# Fitting a helical minibinder to elongation factor 1-beta

This site on elongation factor 1-beta from Candidatus Marsarchaeota posed a mixed chemical problem. Aromatic and aliphatic side chains on its strands and loops lay beside charged and polar groups, so a binder had to cover greasy surface while leaving those groups access to water or a partner.

Target sequence: MAKGKVVVVAKIYPKDINTDRNMILQLLSLKLNGIAEIKKVEEEPIAFGLVALKLHMVLPEDTEGGTDVIENAASSIELISNVEITHVYRL

Starting minibinder, 88 residues: SEGMPPEERERYLRETSIREARALQKFVRNMLKAGSDPETVESLLADAAEFLALSRRAGSYEELVRIYDEAGERFKRKLREYKERLAQ

In silico complex, binder last:
Amino acid sequence: MAKGKVVVVAKIYPKDINTDRNMILQLLSLKLNGIAEIKKVEEEPIAFGLVALKLHMVLPEDTEGGTDVIENAASSIELISNVEITHVYRL
Amino acid sequence: SEGMPPEERERYLRETSIREARALQKFVRNMLKAGSDPETVESLLADAAEFLALSRRAGSYEELVRIYDEAGERFKRKLREYKERLAQ
């Protein structure tokens, strides 16, 4: 039976102004391989040259741990200072 | 910016400064949630609140530029100092 899917929207905050956001995206894509698909990437200026990545990701609604899989992947990346889940909704 | 009328430049920078001050408050609150030292968080939140207040009250574009630059320098310095303490 086909599984339902959810969209998770997250803001990824770099460690500082000089952090390579493309490297963050590459590392996060590798860690989420087979877990979640990144469908959209936006850059959102925060302040003073600090820019967050806003990611729209799709994963099965029955994923064990829910959004924790995204938060855990992000926490393993030294370039990321924080992750904020802003929206979760079913497709 | 360069081609923008003077009043429009001032309004744009003021609105940008207010938005960034609020985004900084959220960023710093997230630092607390992530386990950052509460005293550091309180200091950074106080700075963001002052940045917001000064940006709203500034009477000229030049004053807004000074406020923005000073707030930015202070934020970057405090964040760097905090991260250096964590590395010990």

All structures and effects described here were computed rather than measured, with each outcome resting on an assessment of a predicted interface.

In the starting model, binder helix 1 set E20, A23, L24 and F27 against a patch formed by target Y13, I46, A47, F48 and L50, while binder K26 made a salt bridge with target E84. Binder F51 from helix 2 and Y68, A71 and F75 from helix 3 gathered around target F48.

## Step 1: K83F

K83F in helix 3 left predicted affinity about the same. The lysine had only grazed target K15 and D16, whereas the phenylalanine rested against target K15 and S81, and binder N30 gained a hydrogen bond to target Y13. The added contacts brought no evident benefit, so the starting design remained the current lead.

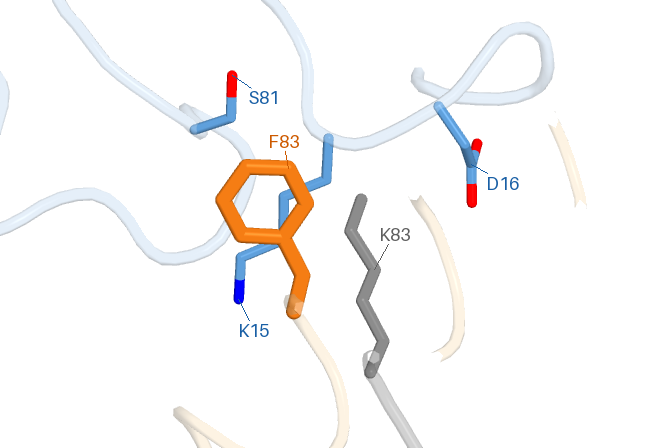
K83F beside target K15, D16 and S81, with the old side chain in gray, the new one in orange and target residues in blue. These views use one predicted model apiece and draw its polar contacts as dashes; a bond that most other predictions lack is treated as absent in the text.

## Step 2: N30F

N30F in helix 1 gave a predicted gain in affinity. The asparagine had scarcely reached target Y13, N82 and E84, but the phenylalanine lay against Y13 and N82, probably covering the tyrosine better than a small amide could. The pose also shifted: binder L79 met target I17, binder F27 left Y13, and binder E20 lost its hydrogen bond to the backbone of target F48. This variant became the current lead.

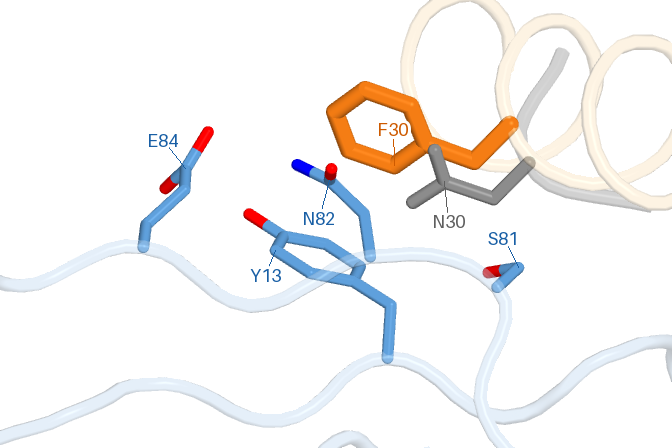
N30F with target Y13, S81, N82 and E84, the old binder overlaid on the new pose.

## Step 3: F27M and Y82Q

Together, F27M and Y82Q were expected to reduce affinity. In helix 1, F27 had contacted target L50, while the methionine met target Y13 in a shifted pose. Binder F30 moved from Y13 to target E84, and binder L79 lost target I17. Position 82 in helix 3 had no stable contact in either form. Losing the ring at 27 is a plausible cause, although the changes were not separated, and neither was kept.

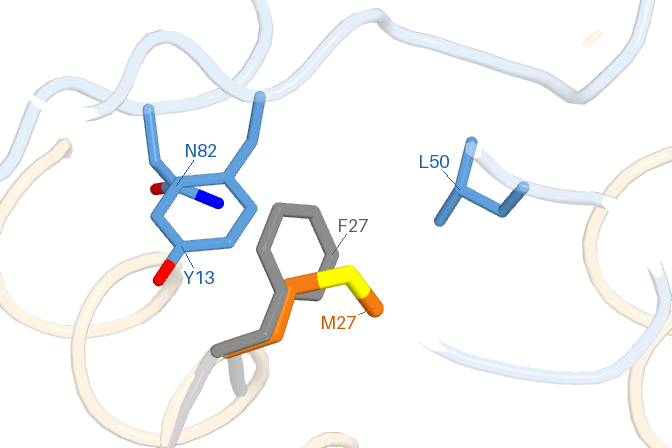
F27M with target Y13, L50 and N82, the old binder overlaid on the new pose.

## Step 4: K26G

A predicted loss followed K26G in helix 1. Glycine removed the salt bridge to target E84, and the binder settled into a different pose that separated its L79 from target I17. Both the missing charge pair and glycine's tendency to loosen helices may have contributed. K26 stayed.

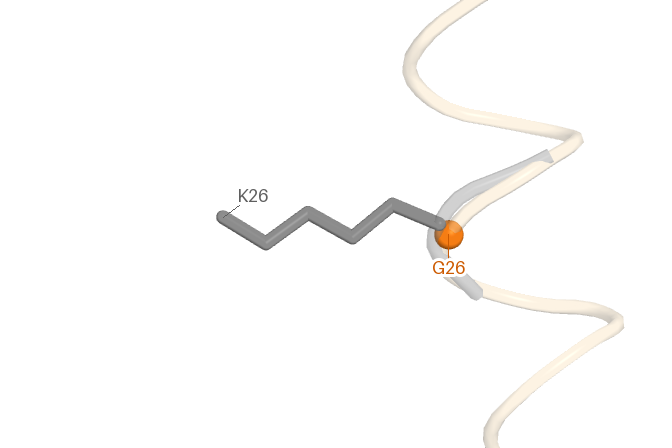
K26G, with the old binder overlaid on the new pose and no target residue near enough to draw.

## Step 5: L79F

L79F in helix 3 made little difference to predicted affinity. Leucine and phenylalanine both leaned on target I17, suggesting that leucine already supplied enough hydrophobic surface there. The current lead kept L79.

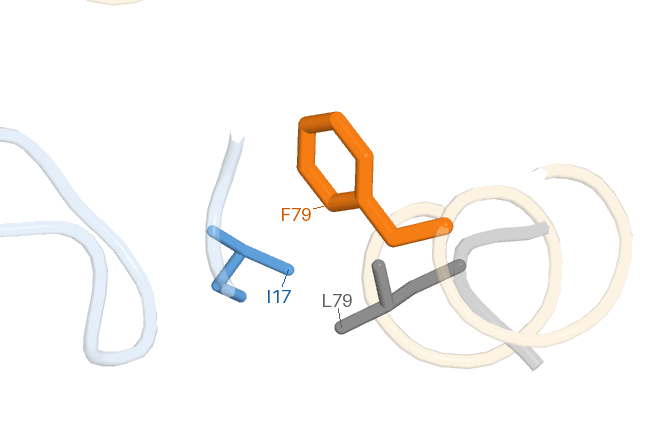
L79F with target I17, the old binder overlaid on the new pose.

## Step 6: A71L

With A71L in helix 3, expected affinity held steady. The alanine had sat against target F48, while the leucine found no lasting contact. Elsewhere, binder F27 met target Y13, binder A34 met target K15, and binder S36 hydrogen-bonded to target D16. These differences may have offset one another, and the change was not carried forward.

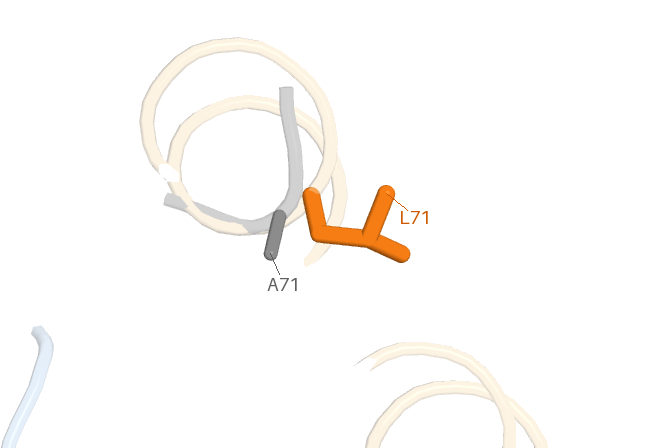
A71L, with the old binder overlaid on the new pose and no target residue within drawing range.

## Step 7: V28L

V28L in helix 1 was expected to enhance affinity. The valine had made no stable contact, and the leucine only brushed target L50. Its neighbours, however, gained partners: binder L24 reached target I46 and L50, and binder F27 reached target Y13. The longer side chain may have helped indirectly, by seating this hydrophobic face more closely. V28L joined N30F in the current lead.

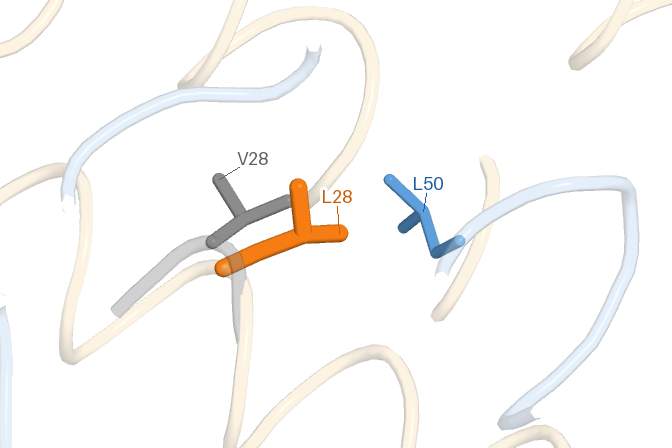
V28L with target L50.

## Step 8: A34Y

A34Y in helix 1 produced a predicted loss. The alanine had contacted target S81, and the tyrosine added target K15. Several other contacts appeared too, but binder S36 lost a hydrogen bond to the K15 backbone and binder L24 lost target L50. The bulky ring may have disturbed the fit of the adjoining binder loop, so more contact need not mean a better interface. A34 was retained.

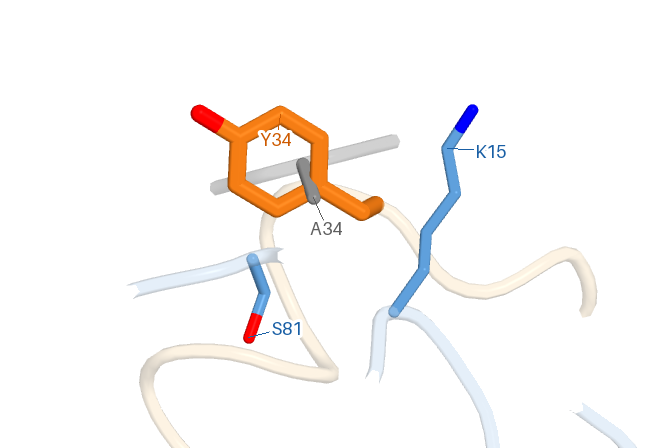
A34Y with target K15 and S81.

## Step 9: A53R

Predicted affinity was essentially unchanged by A53R in helix 2. Neither side chain made steady contact with the target, which probably left the new charge without a partner there. The change was set aside.

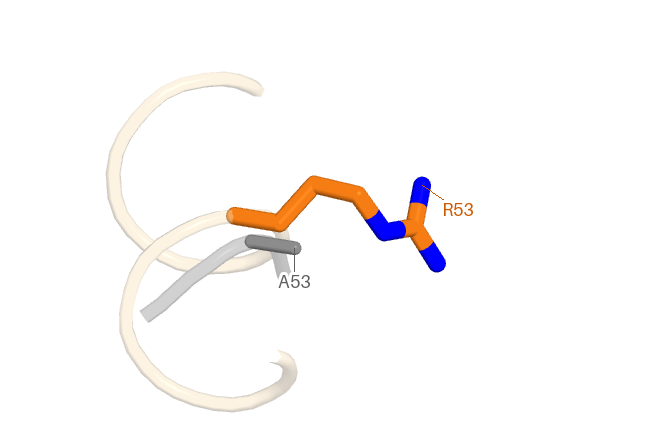
A53R, with no target residue close enough to draw.

## Step 10: L24D

L24D in helix 1 caused a large predicted loss. The leucine had nestled among target I46, A47, F48 and L50. The variant could not be placed reliably on the target, so its contacts are unknown. Burying a carboxylate in that nonpolar patch would strip away its water without offering a countercharge, a likely reason for the result. The current lead kept L24.

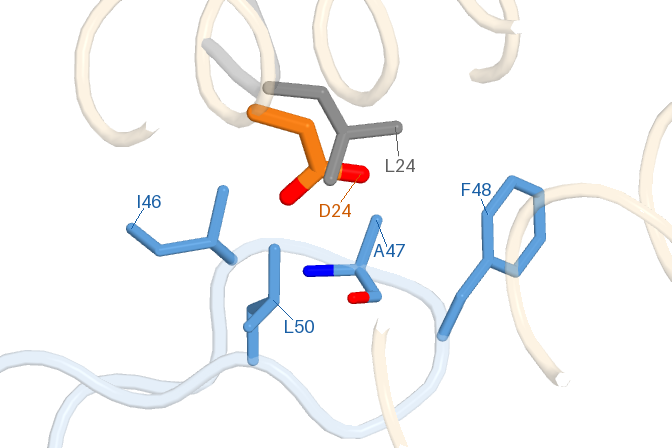
L24D overlaid on the earlier design's pose, with target I46, A47, F48 and L50.

## Step 11: Y82R and L86Q

Y82R and L86Q, both in helix 3, brought a predicted gain. In the current lead, Y82 had hydrogen-bonded to target D16 and lain against D16 and I17, whereas the arginine formed a salt bridge with D16. L86 had skimmed target N18, and the glutamine had no stable contact. Binder S36 gained packing against target K15 and binder F75 reached target L50, while binder L24 let go of target I46 and L50.

Pairing a positive charge with the loop's aspartate is an appealing explanation, but neither change was tested alone. Both were carried forward.

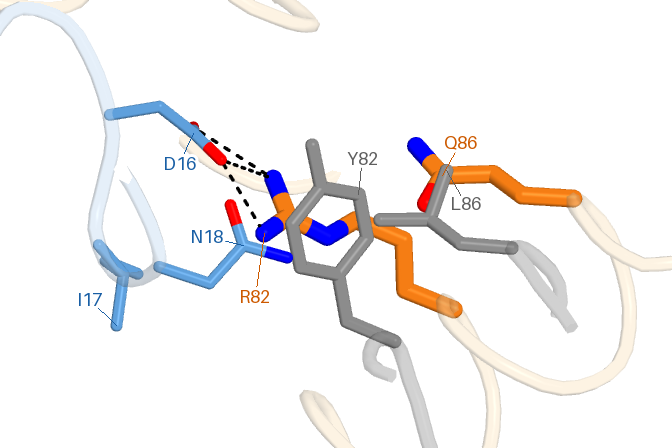
Y82R and L86Q with target D16, I17 and N18.

## Step 12: V41L and A46R

The helix 2 pair V41L and A46R was expected to reduce affinity. Position 41 went from no stable contact to a glancing one with target I17, and position 46 had none before or after. Binder M31 gained target K15, but binder S36 lost both its packing against K15 and its hydrogen bond to target D16. Disturbing that loop contact may explain the loss, though it cannot be assigned to either change. Both were dropped.

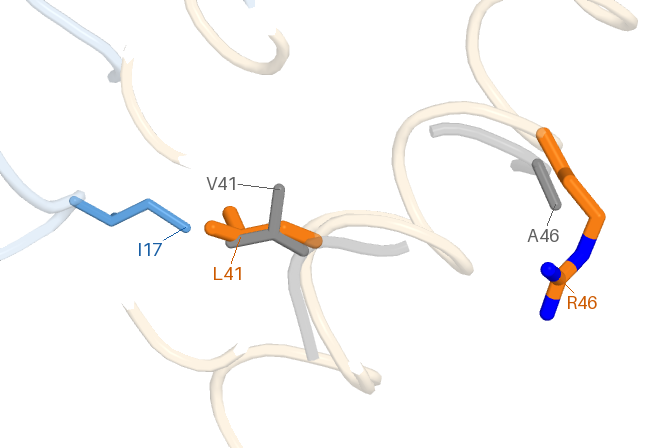
V41L and A46R with target I17.

## Step 13: K76Q

K76Q in helix 3 was neutral for predicted affinity. The lysine had barely reached target F48, and the glutamine hydrogen-bonded to that residue's backbone. Such a bond may do little more than replace one made with water. The current lead was unaltered.

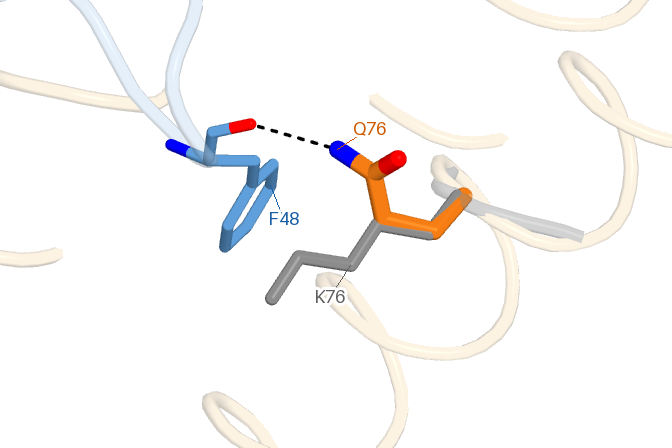
K76Q with target F48.

## Step 14: E20Q and A53R

Combining E20Q with A53R gave no clear predicted gain or loss. In helix 1, glutamate and glutamine both rested on target A47, suggesting that this contact did not depend on charge. Position 53 again stayed clear of the target. Neither change was adopted.

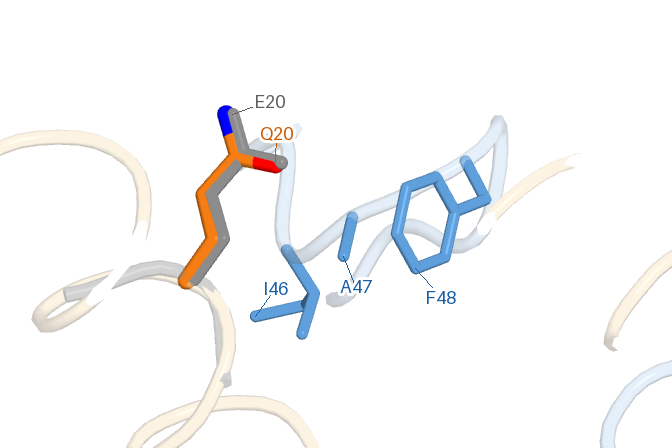
E20Q with target I46, A47 and F48.

## Step 15: F27Q

F27Q was expected to reduce affinity sharply. By now this helix 1 phenylalanine spanned target Y13, P14, I46, L50 and A52, of which glutamine retained only Y13 and L50. A flexible polar amide was probably a poor substitute for a broad ring on this largely hydrophobic surface. F27 stayed.

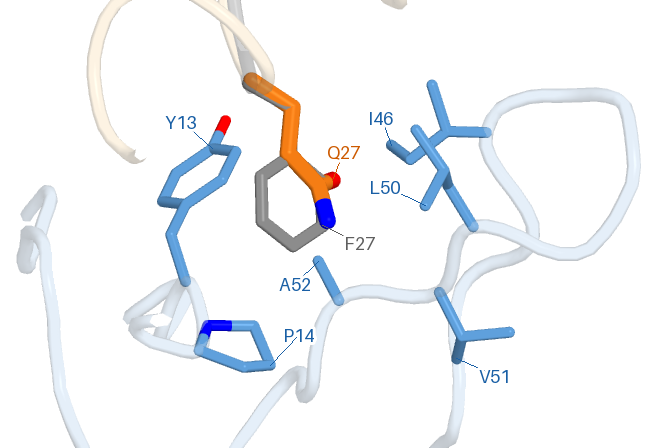
F27Q with target Y13, P14, I46, L50, V51 and A52.

## Step 16: F27T and K76Q

F27T with K76Q led to a predicted loss. The threonine kept target Y13, I46 and L50 but missed P14 and A52, while binder M31 picked up target P14 and K15. Binder Q76 again bonded to the backbone of target F48. Since K76Q alone had been neutral, the smaller residue at 27 was the likelier cause. The pair was discarded.

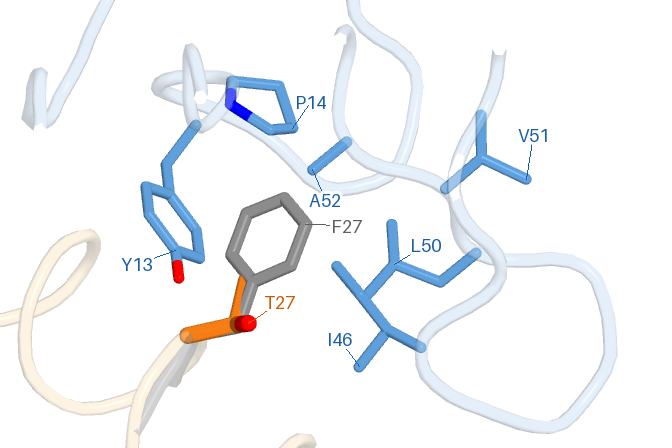
F27T in the paired variant, with target Y13, P14, I46, L50, V51 and A52.

## Step 17: F27T

On its own, F27T also gave a predicted loss. The contacts of binder T27 and M31 matched those in the previous step, showing that K76Q was not needed for the decline. A short, branched threonine probably could not fill the space the ring had occupied, and the current lead stood.

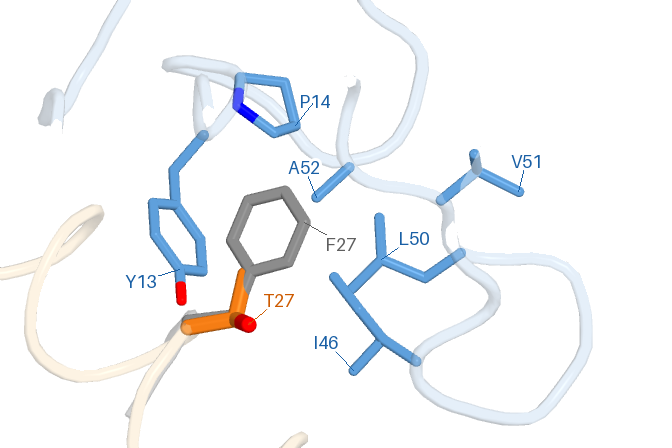
F27T alone, with target Y13, P14, I46, L50, V51 and A52.

## The design with V28L, N30F, Y82R and L86Q

The best design was the one reached in step 11. Its four changes gave a large predicted gain over the start, and its interface was modelled with confidence.

Final sequence: SEGMPPEERERYLRETSIREARALQKFLRFMLKAGSDPETVESLLADAAEFLALSRRAGSYEELVRIYDEAGERFKRKLRERKERQAQ

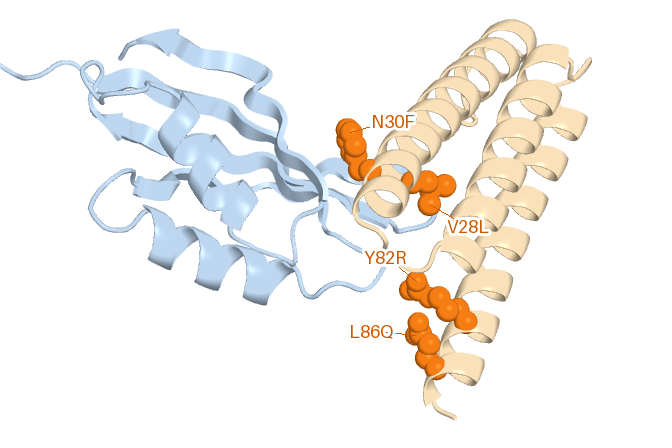
The final complex, with the target in pale blue, the binder in pale orange and side chains that differ from the start as orange spheres.

## What this target wants from a binder

The predictions favored a hydrophobic face on binder helix 1: leucine at 24 against target A47 and F48, phenylalanine at 27 across the patch around target Y13 and L50, and phenylalanine at 30 against target Y13 and N82. Leucine at 28 appeared to support that face. Binder F51, Y68, A71 and F75 surrounded target F48, while binder M31, F75 and L79 covered target I17, although most of these positions were never varied.

Around this core, the favored design matched the target's polar groups, with binder K26 opposite target E84, binder R82 (introduced alongside Q86) opposite target D16, and binder S36 hydrogen-bonded to D16 and the target K15 backbone.

The predictions argued against a negative charge at binder position 24, smaller or polar residues at 27, glycine at 26, a bulky ring at 34, and changes that cost S36 its hydrogen bonds. Extra aromatic bulk at 79 or 83 and a new hydrogen bond from 76 offered no expected gain in affinity.